# Side-chain replacements in a minibinder against RimI

The target was the ribosomal protein S18 acetylase RimI from Pseudomonadota.

Target sequence: MKYELRPARQDDYTYCYRLTKRNMYEFFCRHWGGWVPHEFRRGFVIENISMVIIADRRAGYINVIKEPLPVYIVNLQLSPIWQNQGIGTKLLKRLLALYSSDCIELTTFEDSPAKRLYERMGFVVVEKNGMTVKMGKKPQQSDTD

Starting binder sequence: MTFSEISRRAEELVDEMEANGDKPLFFYAVYKRFKEKYGVTSPNKLSGLDFVLRNLLAARRRR

The two are predicted to dock like this:
Amino acid sequence: MKYELRPARQDDYTYCYRLTKRNMYEFFCRHWGGWVPHEFRRGFVIENISMVIIADRRAGYINVIKEPLPVYIVNLQLSPIWQNQGIGTKLLKRLLALYSSDCIELTTFEDSPAKRLYERMGFVVVEKNGMTVKMGKKPQQSDTD
Amino acid sequence: MTFSEISRRAEELVDEMEANGDKPLFFYAVYKRFKEKYGVTSPNKLSGLDFVLRNLLAARRRR
Repeated sequence: MKYELRPARQDDYTYCYRLTKRNMYEFFCRHWGGWVPHEFRRGFVIENISMVIIADRRAGYINVIKEPLPVYIVNLQLSPIWQNQGIGTKLLKRLLALYSSDCIELTTFEDSPAKRLYERMGFVVVEKNGMTVKMGKKPQQSDTD
Repeated sequence: MTFSEISRRAEELVDEMEANGDKPLFFYAVYKRFKEKYGVTSPNKLSGLDFVLRNLLAARRRR
């Protein structure tokens, strides 16, 4: 399945909000005691967000903080109908290639299916905090000293 | 401390640190200062703080 990326626009906000709440609400309630709409709004830094487009329709988004290092994947969300079709893998491979010279980090819930994907892509657990794990992937090593 | 309170108090702390001339703010510096100021030790609350600070600091750097 082919996808395209485009920069987010302000009129993508409601789509991203609804999708993220749909996918994550139970995790937030279970592990953090609730969903705080203001916190999602604050994290919607439009310059960091790309929309995933499939068949000319929004299928998801990625939110990546590029600076300061390490590169941090804040969110990678796909509509349920596009999940488990290898699209998340393709997106993550693209991000890893783009930032191959950087340390890349993310946080996921330990019971999320996404954790296995990150492990397959070379991320390792670097810290646990309750039911959340911080995972990281180091930059490609240089041969020079 | 609730997730909503962590969100609010993190913003207050960053405002205070910026007012004192602490720029640019690094994640670990704010994280450590928050833990010291409010005595947070619960792993679930610490993971919520991590999430909040990532968002907050990203928002403050978009100048």

All structures and binding effects described here were computed, and would need to be confirmed by experiment.

## Round 1: Proline in place of Asp50

Asp50, in the binder's third helix, formed a salt bridge with target Lys134. Proline in its place was predicted to be harmless but no help, so the starting design remained the running best. Pro50 made no lasting target contact, and binder Asn44 changed hydrogen-bond partners. The salt bridge appeared dispensable, although shifts elsewhere may have offset its loss.

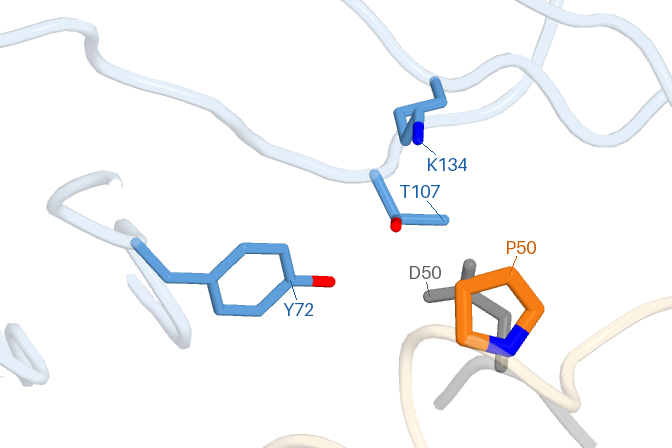
Proline in place of Asp50 near target Tyr72, Thr107 and Lys134, with the old side chain gray, the new one orange and target residues blue. These views use one predicted model apiece and draw its polar contacts as dashes; a bond that most other predictions lack is treated as absent in the text.

## Round 2: Alanines in place of Ser4 and Ser47

Binder Ser4 only grazed target Val36, whereas Ser47 lay against target Trp32 and Thr132 and hydrogen-bonded to both. The double replacement came out behind in the prediction and was dropped. Ala4 still grazed Val36, but Ala47, lacking a hydroxyl, lost the hydrogen bonds and most of the packing. Position 47 was the likelier cause, though this round did not isolate it.

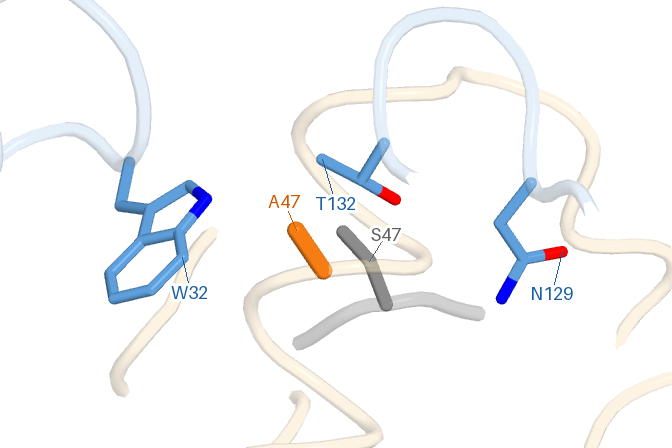
Alanine in place of Ser47, with target Trp32, Asn129 and Thr132.

## Round 3: Leucine in place of Arg9

Arg9, in the binder's first helix, had no regular partner on the target. With leucine there, the modelled interface was essentially unchanged, and arginine stayed. Leu9 found no partner either, which probably explained why removing the charge mattered so little.

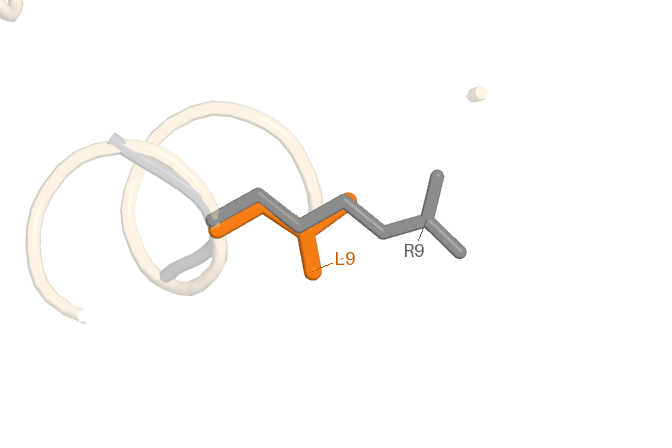
Leucine in place of Arg9, with no target residue near enough to show.

## Round 4: Serine in place of Pro43, glutamate in place of Leu56

In the binder's third helix, Pro43 rested on target Asn129 and Leu56 on target Arg42. The variant came out level with the running best in the prediction and was not adopted. Both contacts survived, and Glu56 added a salt bridge to Arg42, but binder Asn44 lost hydrogen bonds to target Trp32 and Met131. Gains and losses may have cancelled.

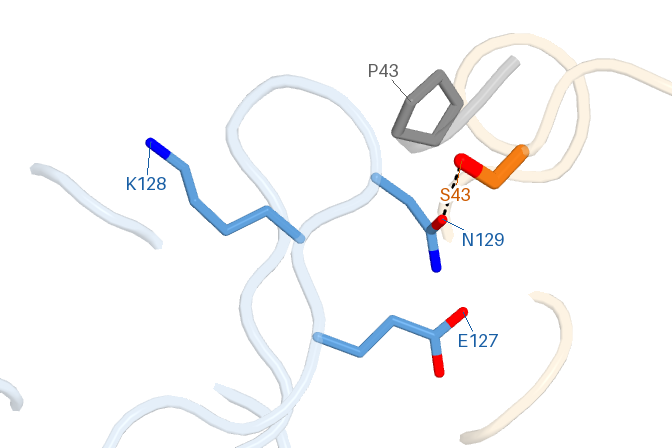
Serine in place of Pro43 near target Glu127, Lys128 and Asn129, with the old binder overlaid on the new pose.

## Round 5: Glycine in place of Asn55

Binder Asn55 hydrogen-bonded to target Glu39 and lay against target Gly43. Removing its side chain was computed to be about neutral, and the running best stood. Gly55 only brushed target Arg42 and Gly43, while binder Phe26 reached target Pro68 and binder Tyr28 hydrogen-bonded to target Glu105. These additions possibly made up for the lost contacts.

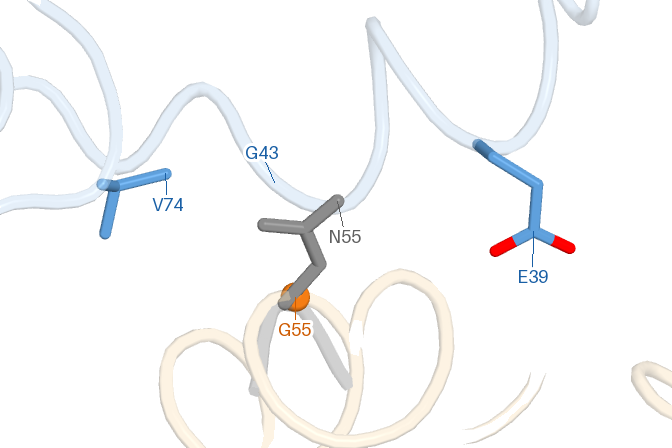
Glycine in place of Asn55, with target Glu39, Gly43 and Val74.

## Round 6: Alanine in place of Gly48, histidine in place of Phe51

Binder Gly48 scarcely reached target Trp32, while Phe51, a helical turn away, packed against target Phe28, Trp32 and Glu39. The modelled interface improved, and this variant became the running best.

Ala48 now pressed against Trp32, His51 kept only the Trp32 contact, and binder Phe3 gained contact with Glu39. Alanine's methyl group may have filled a small gap while steadying the helix, and histidine may have suited the nearby acidic Glu39 better than phenylalanine did. Neither replacement could be credited alone.

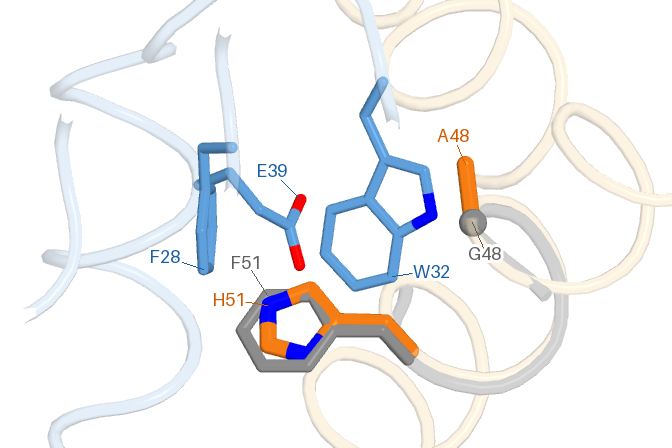
Alanine in place of Gly48 and histidine in place of Phe51, with target Phe28, Trp32 and Glu39.

## Round 7: Alanine in place of Ser47

In the new running best, binder Ser47 still hydrogen-bonded to target Trp32 and Thr132. Alanine, this time introduced alone, was predicted to be harmful, and serine was retained. Ala47 packed against both residues but could bond to neither through its side chain, suggesting that the hydroxyl supplied something that packing could not replace.

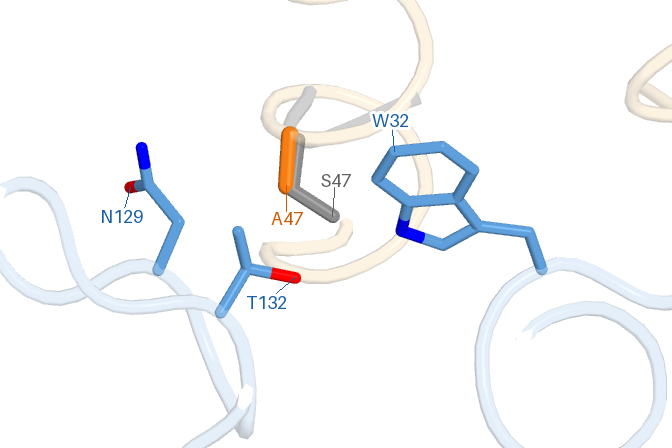
Alanine in place of Ser47, beside target Trp32, Asn129 and Thr132.

## Round 8: Arginine in place of Phe3, methionine in place of Ala59

Binder Phe3 sat among target Phe28, Trp32, Val36 and Glu39, while Ala59 lightly touched target Arg42 and Val45. The pair was computed to be strongly unfavorable and was discarded. The variant could not be placed reliably on the target, so its contacts were unknown. Putting a charge into a largely hydrophobic patch was a plausible cause, although Met59 may have contributed.

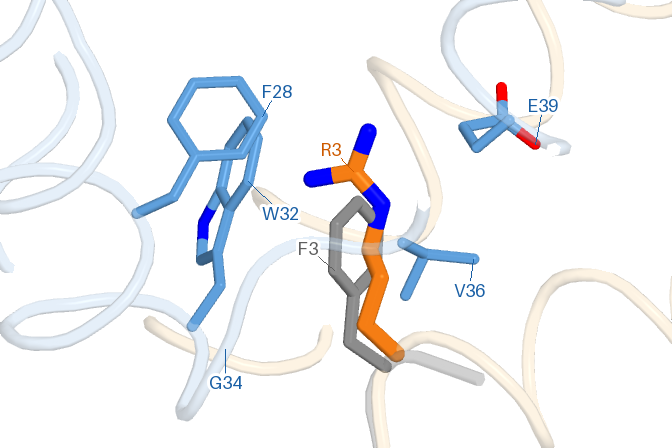
Arginine in place of Phe3, overlaid on the earlier pose near target Phe28, Trp32, Val36 and Glu39.

## Round 9: Leucine in place of Arg54

Binder Arg54 lay against target Tyr72, close to the like charge of target Lys134. Leucine came out behind in the prediction, so arginine stayed. Leu54 removed the charge pairing and packed against target Ile65, Tyr72 and Val74. However, hydrogen bonds from binder Asn44 to target His31 and from binder Ser47 to target Thr132 disappeared. The new hydrophobic fit may have shifted the helix at their expense.

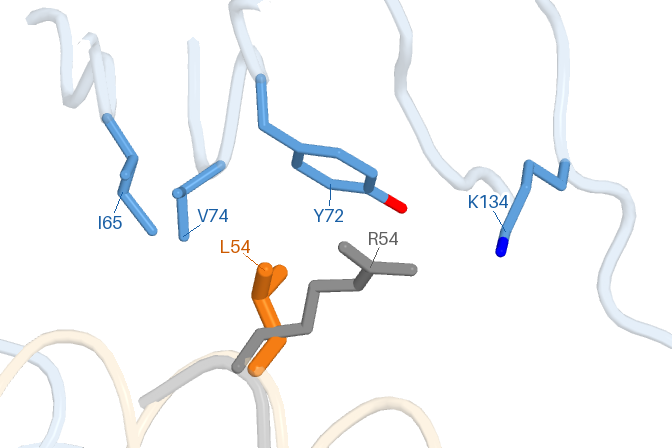
Leucine in place of Arg54, with target Ile65, Tyr72, Val74 and Lys134.

## Round 10: Histidine in place of Ala48, arginine in place of Ala59

Binder Ala48 rested on target Trp32, and Ala59 skimmed target Arg42 and Val45. With both enlarged, the modelled interface deteriorated sharply, and the alanines were kept. His48 hydrogen-bonded to target Glu39, and Arg59 to the backbone of target Arg41 and Arg42, but binder Phe3 lost its packing against target Phe28, Val36 and Glu39. The added bulk probably displaced Phe3, costing more than the new bonds returned.

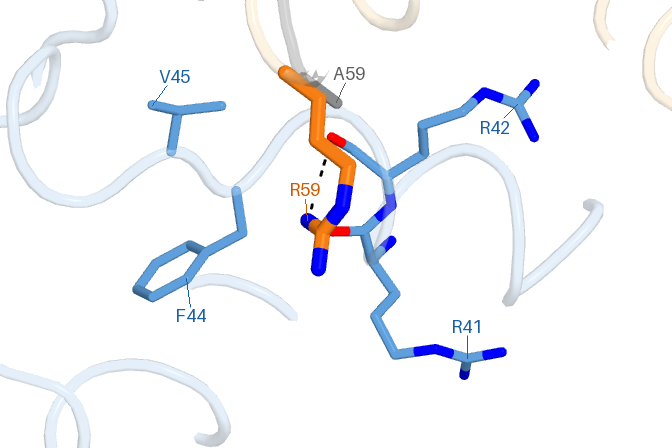
Arginine in place of Ala59, with target Arg41, Arg42, Phe44 and Val45.

## Round 11: Leucine in place of Phe3, isoleucine in place of Arg61

Binder Phe3 contacted target Phe28, Trp32, Val36 and Glu39, and binder Arg61 leaned on target Pro68. Together the replacements were predicted to be harmful and were not carried forward. Ile61 still met Pro68, but Leu3 no longer reached Glu39, and binder Asn44 lost its bond to target His31. Leucine may have filled the patch less well than an aromatic ring, though its effect was not separated from that of Ile61.

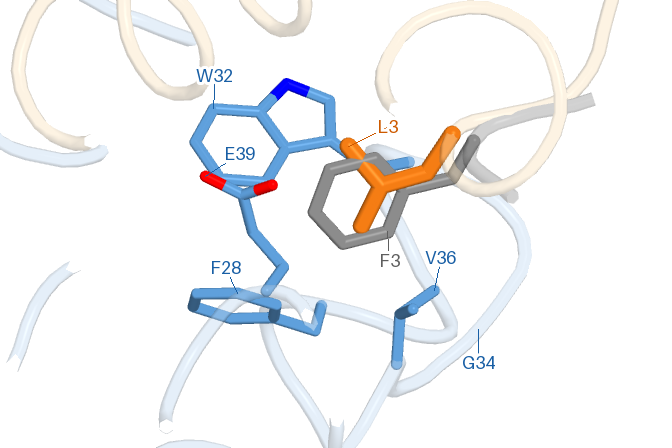
Leucine in place of Phe3, with target Phe28, Trp32, Val36 and Glu39.

## Round 12: Methionine in place of Glu11, isoleucine in place of Pro43

Binder Glu11 formed a salt bridge with target Arg42, and binder Pro43 touched target Asn129. This variant came out far behind in the prediction and was set aside. No dependable model of the complex emerged, so contacts could not explain the result. Losing the salt bridge, disturbing the third helix, or both might have been responsible.

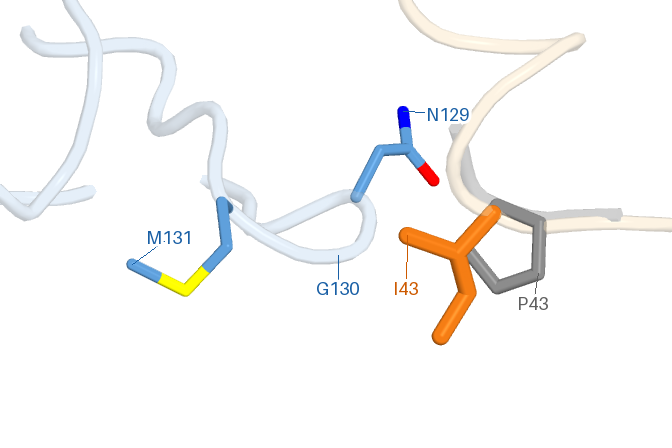
Isoleucine in place of Pro43, overlaid on the earlier pose near target Asn129, Gly130 and Met131.

## Round 13: Tyrosine in place of Phe3, methionine in place of Glu11

Binder Glu11, the partner of target Arg42, was now replaced along with Phe3, the ring beside target Phe28 and Trp32. The combination was computed to be unfavorable, leaving the running best unchanged. Tyr3 preserved the ring's contacts, whereas Met11 hardly reached Arg42. The missing salt bridge was the most visible explanation, but burying tyrosine's hydroxyl could also have carried a cost.

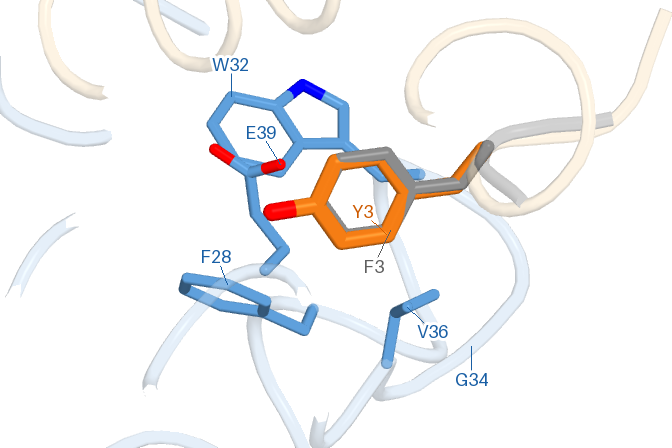
Tyrosine in place of Phe3, with target Phe28, Trp32, Val36 and Glu39.

## Round 14: Alanine in place of Arg62

Near the binder's C-terminus, Arg62 packed against target Val45 and Glu47 and formed a salt bridge with the latter. Alanine was predicted to be helpful and entered the running best. Ala62 made only glancing contact with either residue, so the contacts did not explain the gain. Perhaps the salt bridge had not repaid the cost of immobilizing a long, flexible side chain.

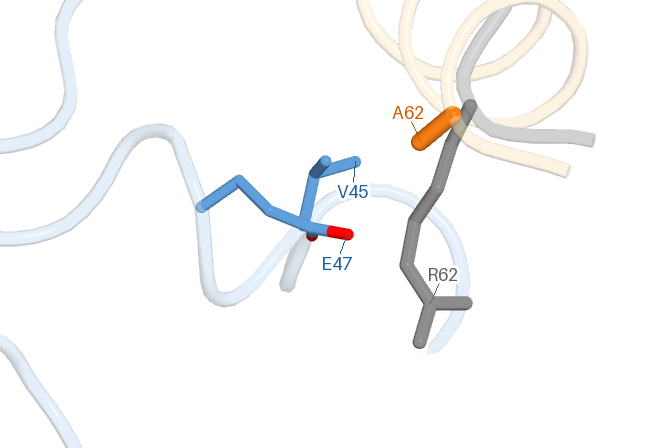
Alanine in place of Arg62, with target Val45 and Glu47.

## Round 15: Leucine in place of Phe27, arginine in place of Tyr28

Phe27 and Tyr28, in the binder's second helix, had no persistent contact with the target. The variant came out ahead in the prediction, and both replacements joined the running best. Neither new residue engaged the target, but binder Asn44 gained hydrogen bonds to target Trp32 and Met131. One or both may have acted indirectly, by adjusting how the third helix sat.

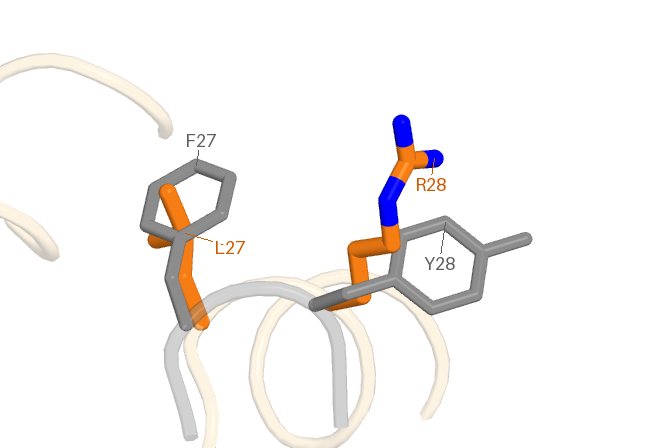
Leucine in place of Phe27 and arginine in place of Tyr28, with no target residue near enough to show.

## Round 16: Lysine in place of Arg54, leucine in place of Ala62

Binder Arg54 still lay on target Tyr72 near Lys134, and binder Ala62 just brushed target Val45 and Glu47. The modelled interface deteriorated greatly, and neither replacement was kept. Lys54 had the same neighbors as arginine, and Leu62 added packing against Val45 and Glu47, so the contacts offered no clear cause. The result was consistent with a preference for arginine at 54, a small residue at 62, or both.

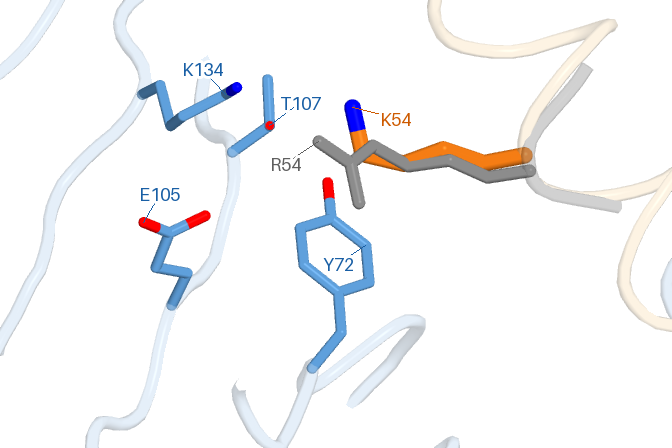
Lysine in place of Arg54, with target Tyr72, Glu105, Thr107 and Lys134.

## The design with Leu27, Arg28, Ala48, His51 and Ala62

The best design overall combined the replacements from rounds 6, 14 and 15. It came out far ahead of the starting binder in the prediction, and its interface was modelled with confidence.

Final binder sequence: MTFSEISRRAEELVDEMEANGDKPLFLRAVYKRFKEKYGVTSPNKLSALDHVLRNLLAARRAR

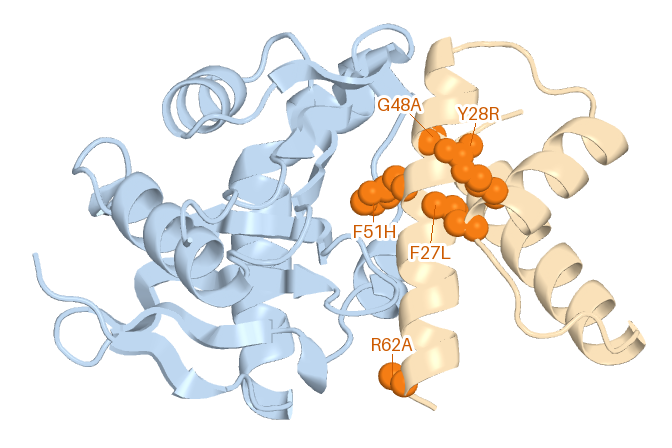
The final complex, with the target pale blue, the binder pale orange and the side chains that differ from the start as orange spheres.

## What the predictions favored against RimI

The predictions favored a binder whose first and third helices closed around target Trp32. On the binder, this meant phenylalanine at 3 for the hydrophobic patch, a serine hydroxyl at 47 for hydrogen bonding, and a small alanine at 48 together with histidine at 51. Binder Ser7 and Asn44, never replaced, supplied further hydrogen bonds, and an acidic side chain at 11 paired with target Arg42. Arginine was preferred at binder position 54, against target Tyr72, and alanine at 62. Away from the interface, the binder pair Leu27 and Arg28 was also favored.

The predictions disfavored removing the Ser47 hydroxyl or trading Arg54 for leucine. On the less direct evidence of paired replacements, they also argued against a charge at binder position 3, the loss of Glu11, and bulk at 48, 59 or 62. Added contacts did not reliably improve predicted binding, particularly when existing ones were lost in exchange.